Mutating a nanobody against a peflin-like protein from Rhipicephalus

The starting design is a 118-residue nanobody that sits against a patch of helices and loops on a peflin-like protein from Rhipicephalus ticks, using all three CDRs and part of its framework. Every structure and binding outcome here is computed, and nothing has been measured.

Target: MDSRVVEEFIRRVGQRRTHPPIYLRTAALVLEFCTIRGATDCDDLLNMGCQAIQYWASVFQEFDLDRSGFVSNRGLEAALRECGYPVTGDLLACLCGVYSKDGRVFVDVFVKVCAVVGSVCP

Starting nanobody: QVQLVESGGGLVQPGGSLRLSCAASGFIFSNAQMNWYRQVPGQGLEWVTSILRIGETAYADSVKGRFTVSRDNPKSTVSLQMNSLKPEDTGVYYCMALDHRLPNPYHWGQGTQVTVSS

In silico complex, binder last:
Amino acid sequence: MDSRVVEEFIRRVGQRRTHPPIYLRTAALVLEFCTIRGATDCDDLLNMGCQAIQYWASVFQEFDLDRSGFVSNRGLEAALRECGYPVTGDLLACLCGVYSKDGRVFVDVFVKVCAVVGSVCP
Amino acid sequence: QVQLVESGGGLVQPGGSLRLSCAASGFIFSNAQMNWYRQVPGQGLEWVTSILRIGETAYADSVKGRFTVSRDNPKSTVSLQMNSLKPEDTGVYYCMALDHRLPNPYHWGQGTQVTVSS
Repeated sequence: MDSRVVEEFIRRVGQRRTHPPIYLRTAALVLEFCTIRGATDCDDLLNMGCQAIQYWASVFQEFDLDRSGFVSNRGLEAALRECGYPVTGDLLACLCGVYSKDGRVFVDVFVKVCAVVGSVCP
Repeated sequence: QVQLVESGGGLVQPGGSLRLSCAASGFIFSNAQMNWYRQVPGQGLEWVTSILRIGETAYADSVKGRFTVSRDNPKSTVSLQMNSLKPEDTGVYYCMALDHRLPNPYHWGQGTQVTVSS
């Protein structure tokens, strides 16, 4: 993925105050998700990526009531289930073991998980 | 079309009180999480408080114990009672409705000015 496309994507996400900050690797995974879902050119890729972030952020924020940027492990499970992603107890425990800090999961991690799971789910 | 209209702002002395109101239309109010944000001069947009559909609330540390959010679903309104106001509370207060099931999940009001000054 051309780094200039990823940098432009991060810039567009940052223009929305309600969109979470995302890191370079997460941005790349979101754009890969968009490619798998049929995005074919740069404008389509960027638009689809921003829409995906907007949706996932809106779901996350319904479980991040205090706007900390984190959800509990239970909140992560509920948010993934709300998105329609079938995350089981074993997979959830693995994700929390890797990414959870003090029983909490950062919004960037949530977006990353959604992009990965969304890429492999029909 | 979705509309959110804030009211109740004004000039108040430190230690005073104000009650903000946000009247909503154009969506199913009872399905939305309602939020208050403020734009403080020289700073970015700051989250103040949220209230869930069923009434559960959360507050920024800077306003806990002084501010109380409430909602009236039959009247499609959310209110913010602000007590023990400080000069640091000065800003433009915005109501925001969040519902991820809408095509655009975020809807903002135009804001109401709150000024806390001697």

Residues are numbered sequentially along each chain, not by an antibody scheme. The nanobody's CDR3 covers the helical surface around target S58, Q61 and E62 and reaches target E82. CDR2 lies against L65 in a target loop, while binder Q33, N35 and Y37 hydrogen-bond to R67 in the same loop. All mutations are in the binder, and each mutant is built from and compared with the best design so far, the incumbent.

The binder bearing P103R and Y106F is predicted to stick to the target far worse than the incumbent. In CDR3, P103 only grazes target Q54, whereas Y106 rests on target T18 and hydrogen-bonds to target Q61 and the S58 backbone. Phenylalanine lacks the hydroxyl for those bonds, but the mutant has no reliable pose to show which change matters.

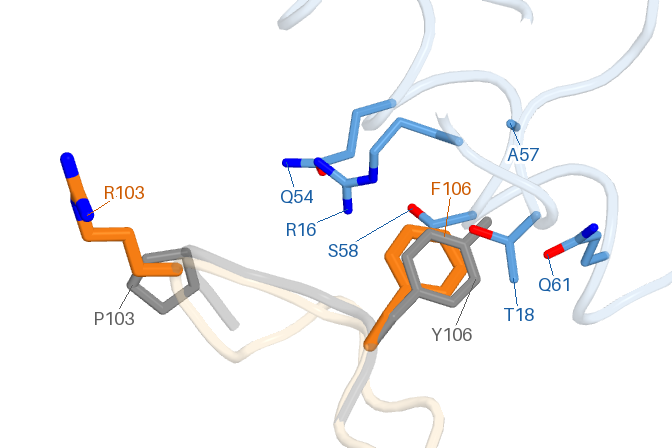
Y106F and P103R overlaid on the incumbent's pose near target T18, Q54, S58 and Q61, with old side chains gray, new ones orange and target residues blue. Here and below, any dashes link polar atoms that lie close in one sampled model; some don't hold up in repeat predictions, and the text doesn't count them.

Predicted affinity following T57L and H100G turns out much lower. T57 in CDR2 hardly meets target L65, but H100 in CDR3 nestles against target Y55, S58 and V59 and hydrogen-bonds to target E62 and E82. Removing that side chain is the likelier reason no convincing complex forms.

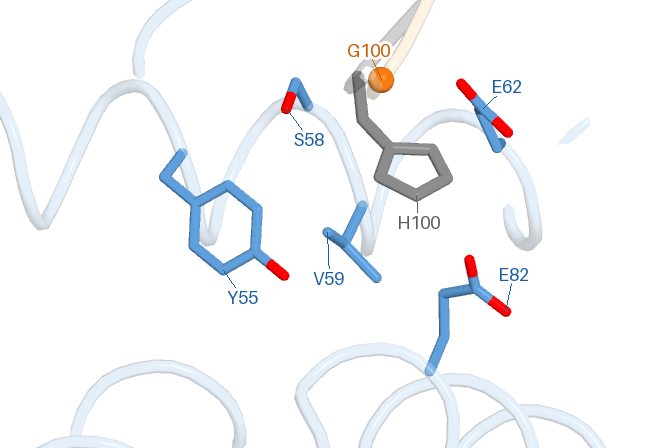
H100G overlaid on the incumbent's pose, with target Y55, E62 and E82.

With S50Y, H100Y and Y106I, the binder is expected to bind far less avidly. Tyrosine may crowd the spot where CDR2's small S50 meets target L65, and the other changes replace two hydrogen-bonding CDR3 side chains. The pose becomes uncertain, and the three effects cannot be separated.

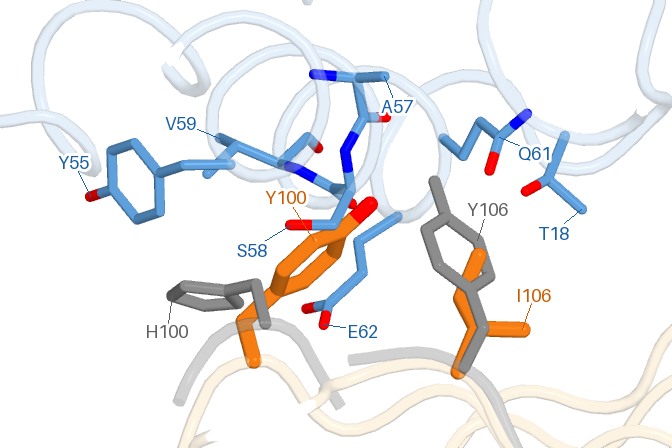
H100Y and Y106I placed on the incumbent's pose, with target Y55, S58, Q61 and E62.

If T57I, L98S and H100R were made, binding would be severely compromised, according to the prediction. L98 in CDR3 lies across target S58, Q61 and E62, and serine would cover less of them. Arginine suits the nearby acids in charge but may not fit histidine's niche. No dependable pose emerges.

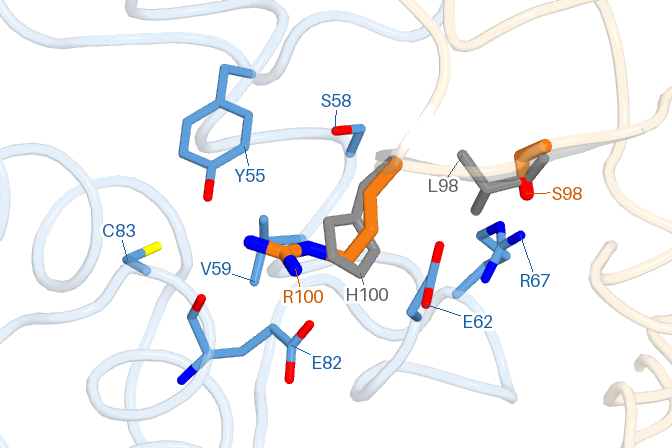
H100R and L98S placed on the incumbent's pose, with target S58, E62 and E82.

Carrying D99Y and N104D, the binder forms a far weaker predicted interaction than the incumbent. D99 in CDR3 sits near the equally negative target E62, so removing its charge looks helpful. But tyrosine adds bulk, and N104D adds an acid where the loop skims target Q54. The old contacts do not explain the loss of a clear pose.

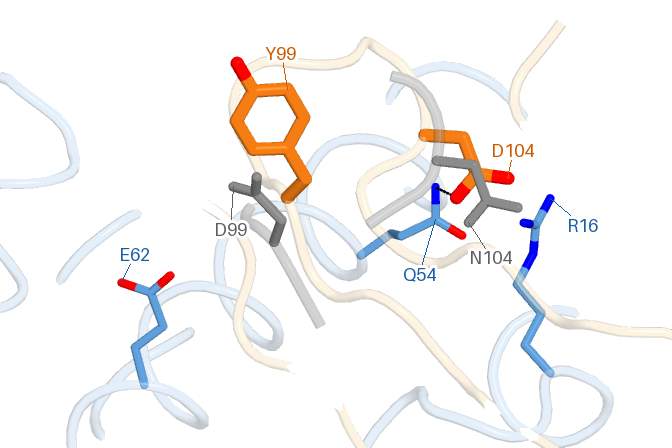
D99Y and N104D with target R16, Q54 and E62.

T57V and P103N leave the binder about as potent as the incumbent in predicted binding. Valine brushes target L65 as threonine did, and N103 makes no lasting contact, suggesting that both positions are peripheral. Binder L45 picks up target R17 while binder S50 lets go of target L65. Neither mutation is kept.

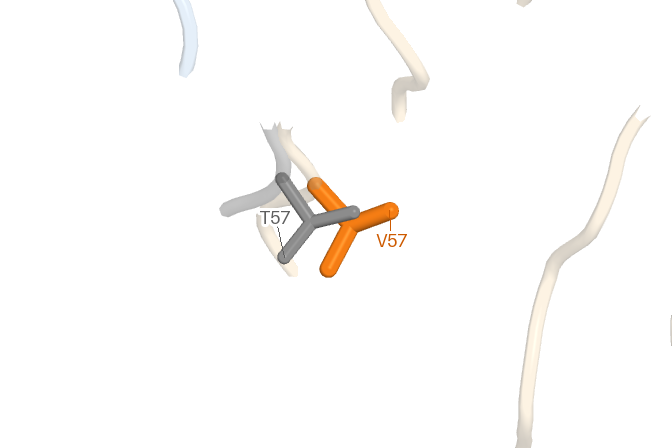
T57V, with no target residue near enough to draw.

The mutant bearing T57P, L98G and R101S is predicted to stick much worse, with no settled pose. Glycine removes L98's cover of the target helix, serine cannot make R101's salt bridge from CDR3 to target E82, and proline may distort CDR2. Any of these could contribute.

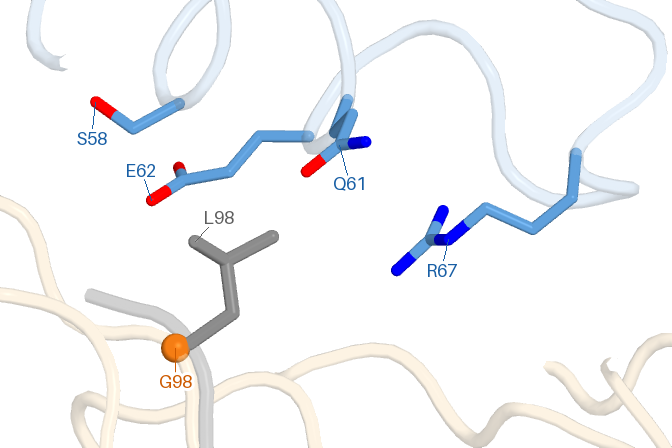
L98G overlaid on the incumbent's pose, with target S58, Q61, E62 and R67.

Computed affinity after L52F and L98K comes out far lower. Phenylalanine enlarges a CDR2 side chain already touching target L65. Lysine could in principle pair with target E62, but it puts a charge in leucine's packing site, not far from target R67. The mutant cannot be placed with confidence.

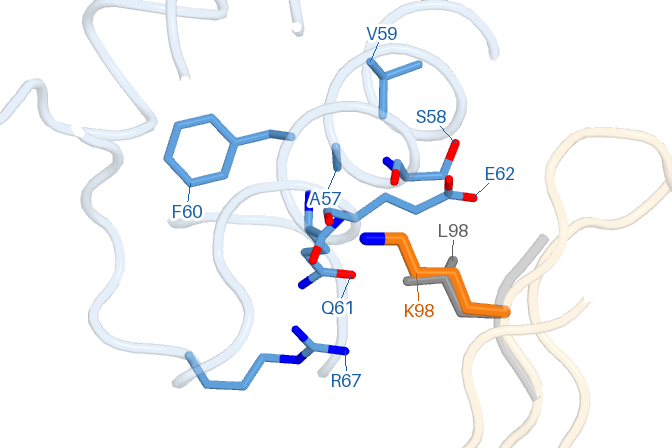
L98K placed on the incumbent's pose, with target S58, Q61, E62 and R67.

With N35W, L52W and H100R, the modelled binder holds on much less avidly and has no clear position. One tryptophan replaces CDR1's small hydrogen-bonding partner for target R67, and the other adds bulk beside target L65. Crowding is plausible, though losing H100's fit could also account for it.

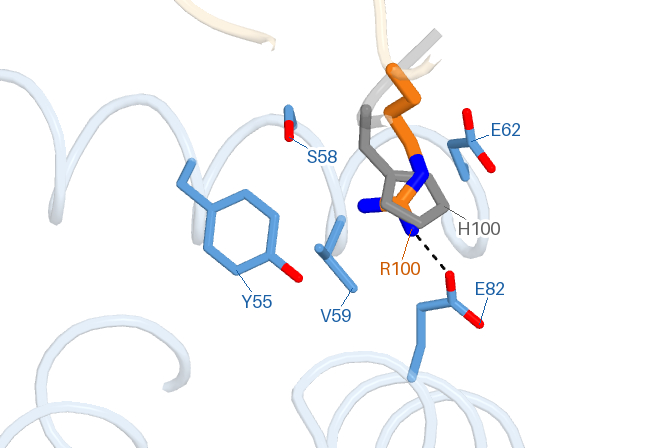
H100R with target Y55, S58, V59, E62 and E82.

If D99G and N104D were made, predicted binding would suffer badly. Again, removing the acid beside target E62 comes with an unreliable pose. Both mutants that lose D99 also carry N104D, so either D99 helps shape CDR3 or the new aspartate is harmful, or both.

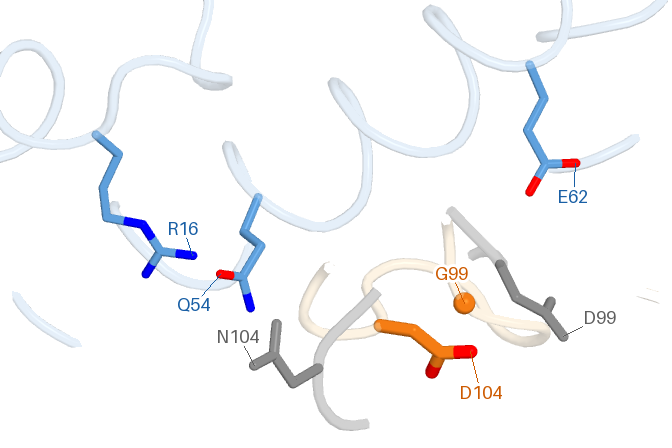
D99G and N104D overlaid on the incumbent's pose, with target R16, Q54 and E62.

Carrying T57L, R101H and N104T, the binder makes a much weaker modelled interaction, without a trustworthy pose. T57 and N104 scarcely reach the target, so suspicion falls on R101H. Histidine is shorter and mostly neutral, a poor substitute in the salt bridge to target E82.

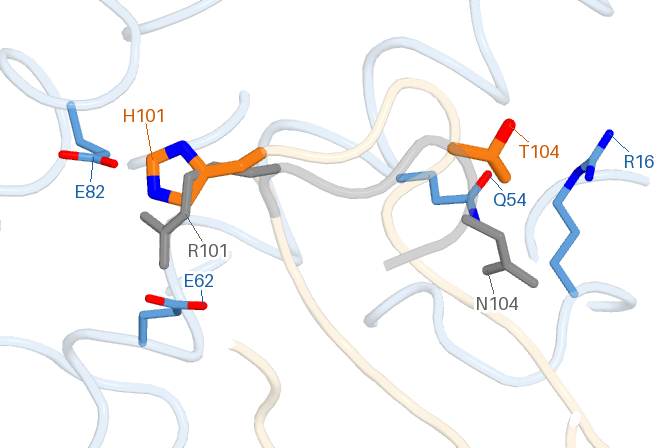
R101H and N104T with target R16, Q54, E62 and E82.

H100P and Y106T are predicted to render the binder far less potent at binding. Proline lacks both histidine's polar ring and a backbone NH, and H100 bonds to target E62 through side chain and backbone alike. Threonine probably cannot span target T18, S58 and Q61 as Y106 does. No firm pose remains.

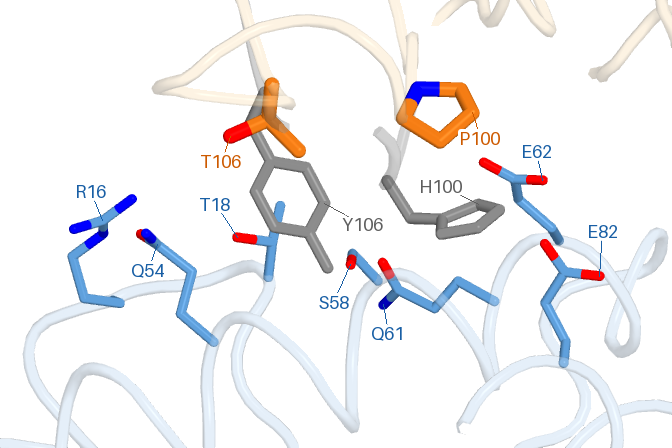
H100P and Y106T placed on the incumbent's pose, with target T18, Q61, E62 and E82.

The binder bearing N35E and Y106N is expected to stick far worse. Glutamate complements the charge of target R67 but may be too long for the site, while asparagine gives up the aromatic face against target T18 and Q61. With the pose in doubt, neither can be singled out.

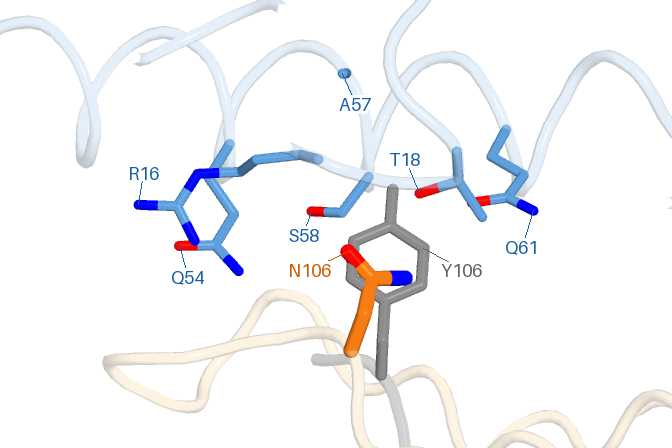
Y106N with target T18, Q54, S58 and Q61.

Predicted affinity following E56D and L98F drops sharply. Aspartate shortens a CDR2 contact with target L65, and phenylalanine's rigid ring may not fit where L98 meets the helix. Both changes preserve chemical character, yet no convincing complex survives.

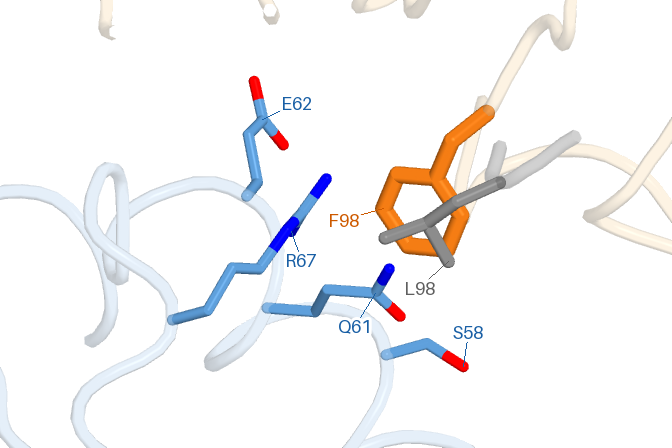
L98F with target S58, Q61, E62 and R67.

With N35D and L52T, the binder is predicted to bind more avidly. Aspartate, about the size of asparagine, turns the hydrogen bond to target R67 into a salt bridge, and the smaller T52 still touches target L65. Binder Q33 and Y37 lose their bonds to target R67, and binder E56 leaves target L65. Even so, this mutant becomes the incumbent.

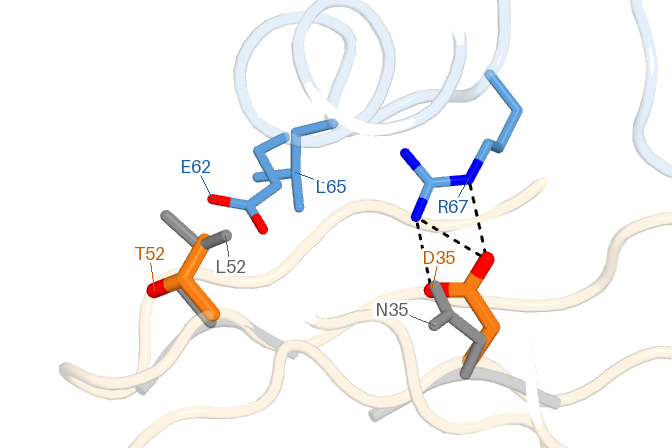
N35D and L52T with target E62, L65 and R67.

If P103R and Y106F were added to this incumbent, predicted binding would be essentially untouched. R103 only grazes target Q54. F106 loses tyrosine's hydrogen bonds but keeps its packing against target T18, Q54, S58 and Q61. The pair that was so damaging in the starting design is tolerated here, though the incumbent stays.

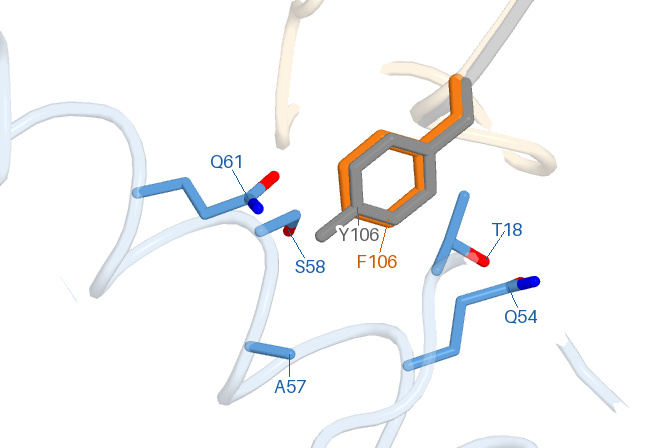
Y106F with target T18, Q54, S58 and Q61.

Carrying D35N, P103R and Y106F, the binder forms a stronger predicted interaction than the incumbent, and all three mutations are kept. Restoring N35 trades the salt bridge for a hydrogen bond, binder Q33 and Y37 regain target R67, and Q33 also meets target L65. Binder S50 loses a bond to that leucine's backbone. R103 and F106 make the same contacts as in the previous mutant, which differs only at position 35, so the shared grip on target R67 seems worth more here than the salt bridge.

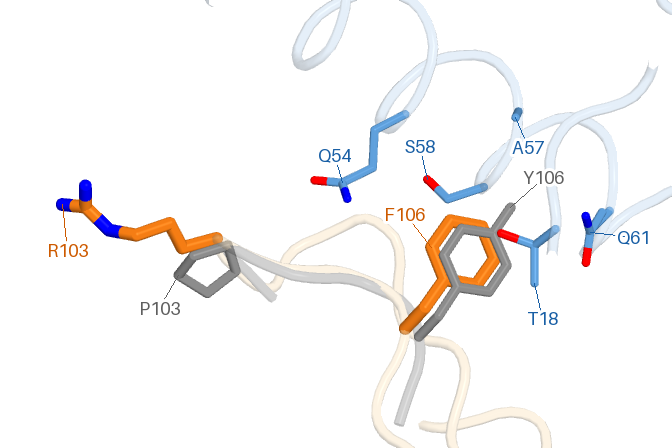
Y106F and P103R with target T18, Q54, S58 and Q61.

This last mutant is the best design overall. It differs from the start by L52T, P103R and Y106F and is predicted to bind far better, although confidence in its modelled interface is only moderate.

Final nanobody: QVQLVESGGGLVQPGGSLRLSCAASGFIFSNAQMNWYRQVPGQGLEWVTSITRIGETAYADSVKGRFTVSRDNPKSTVSLQMNSLKPEDTGVYYCMALDHRLRNPFHWGQGTQVTVSS

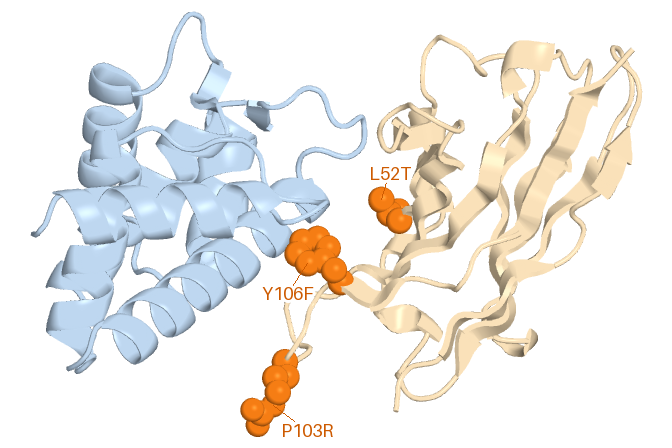
The final complex, with the target pale blue, the binder pale orange and side chains that differ from the start as orange spheres.

On the target's helices, the predictions favor a CDR3 with leucine at 98, histidine at 100 to link target E62 and E82, arginine at 101 to pair with target E82, and an aromatic ring at 106, whose hydroxyl can be dispensable. Every mutant departing from that pattern fares far worse, though always with other mutations present. The same holds for replacing D99 alongside N104D. Binder positions 57 and 103 contribute little direct contact.

At the target loop, the predictions favor neutral polar partners for target R67 at binder Q33, N35 and Y37, with framework W47 packed alongside. Facing target L65, they favor a small residue at binder position 52. L52T alone separates the final design from the very first mutant, a large gap that the contacts do not readily explain. Bulky replacements at binder 35, 50 and 52 appear only in mutants with poor predicted binding and are best avoided, while a mutation that fails in one background may deserve another try in the next.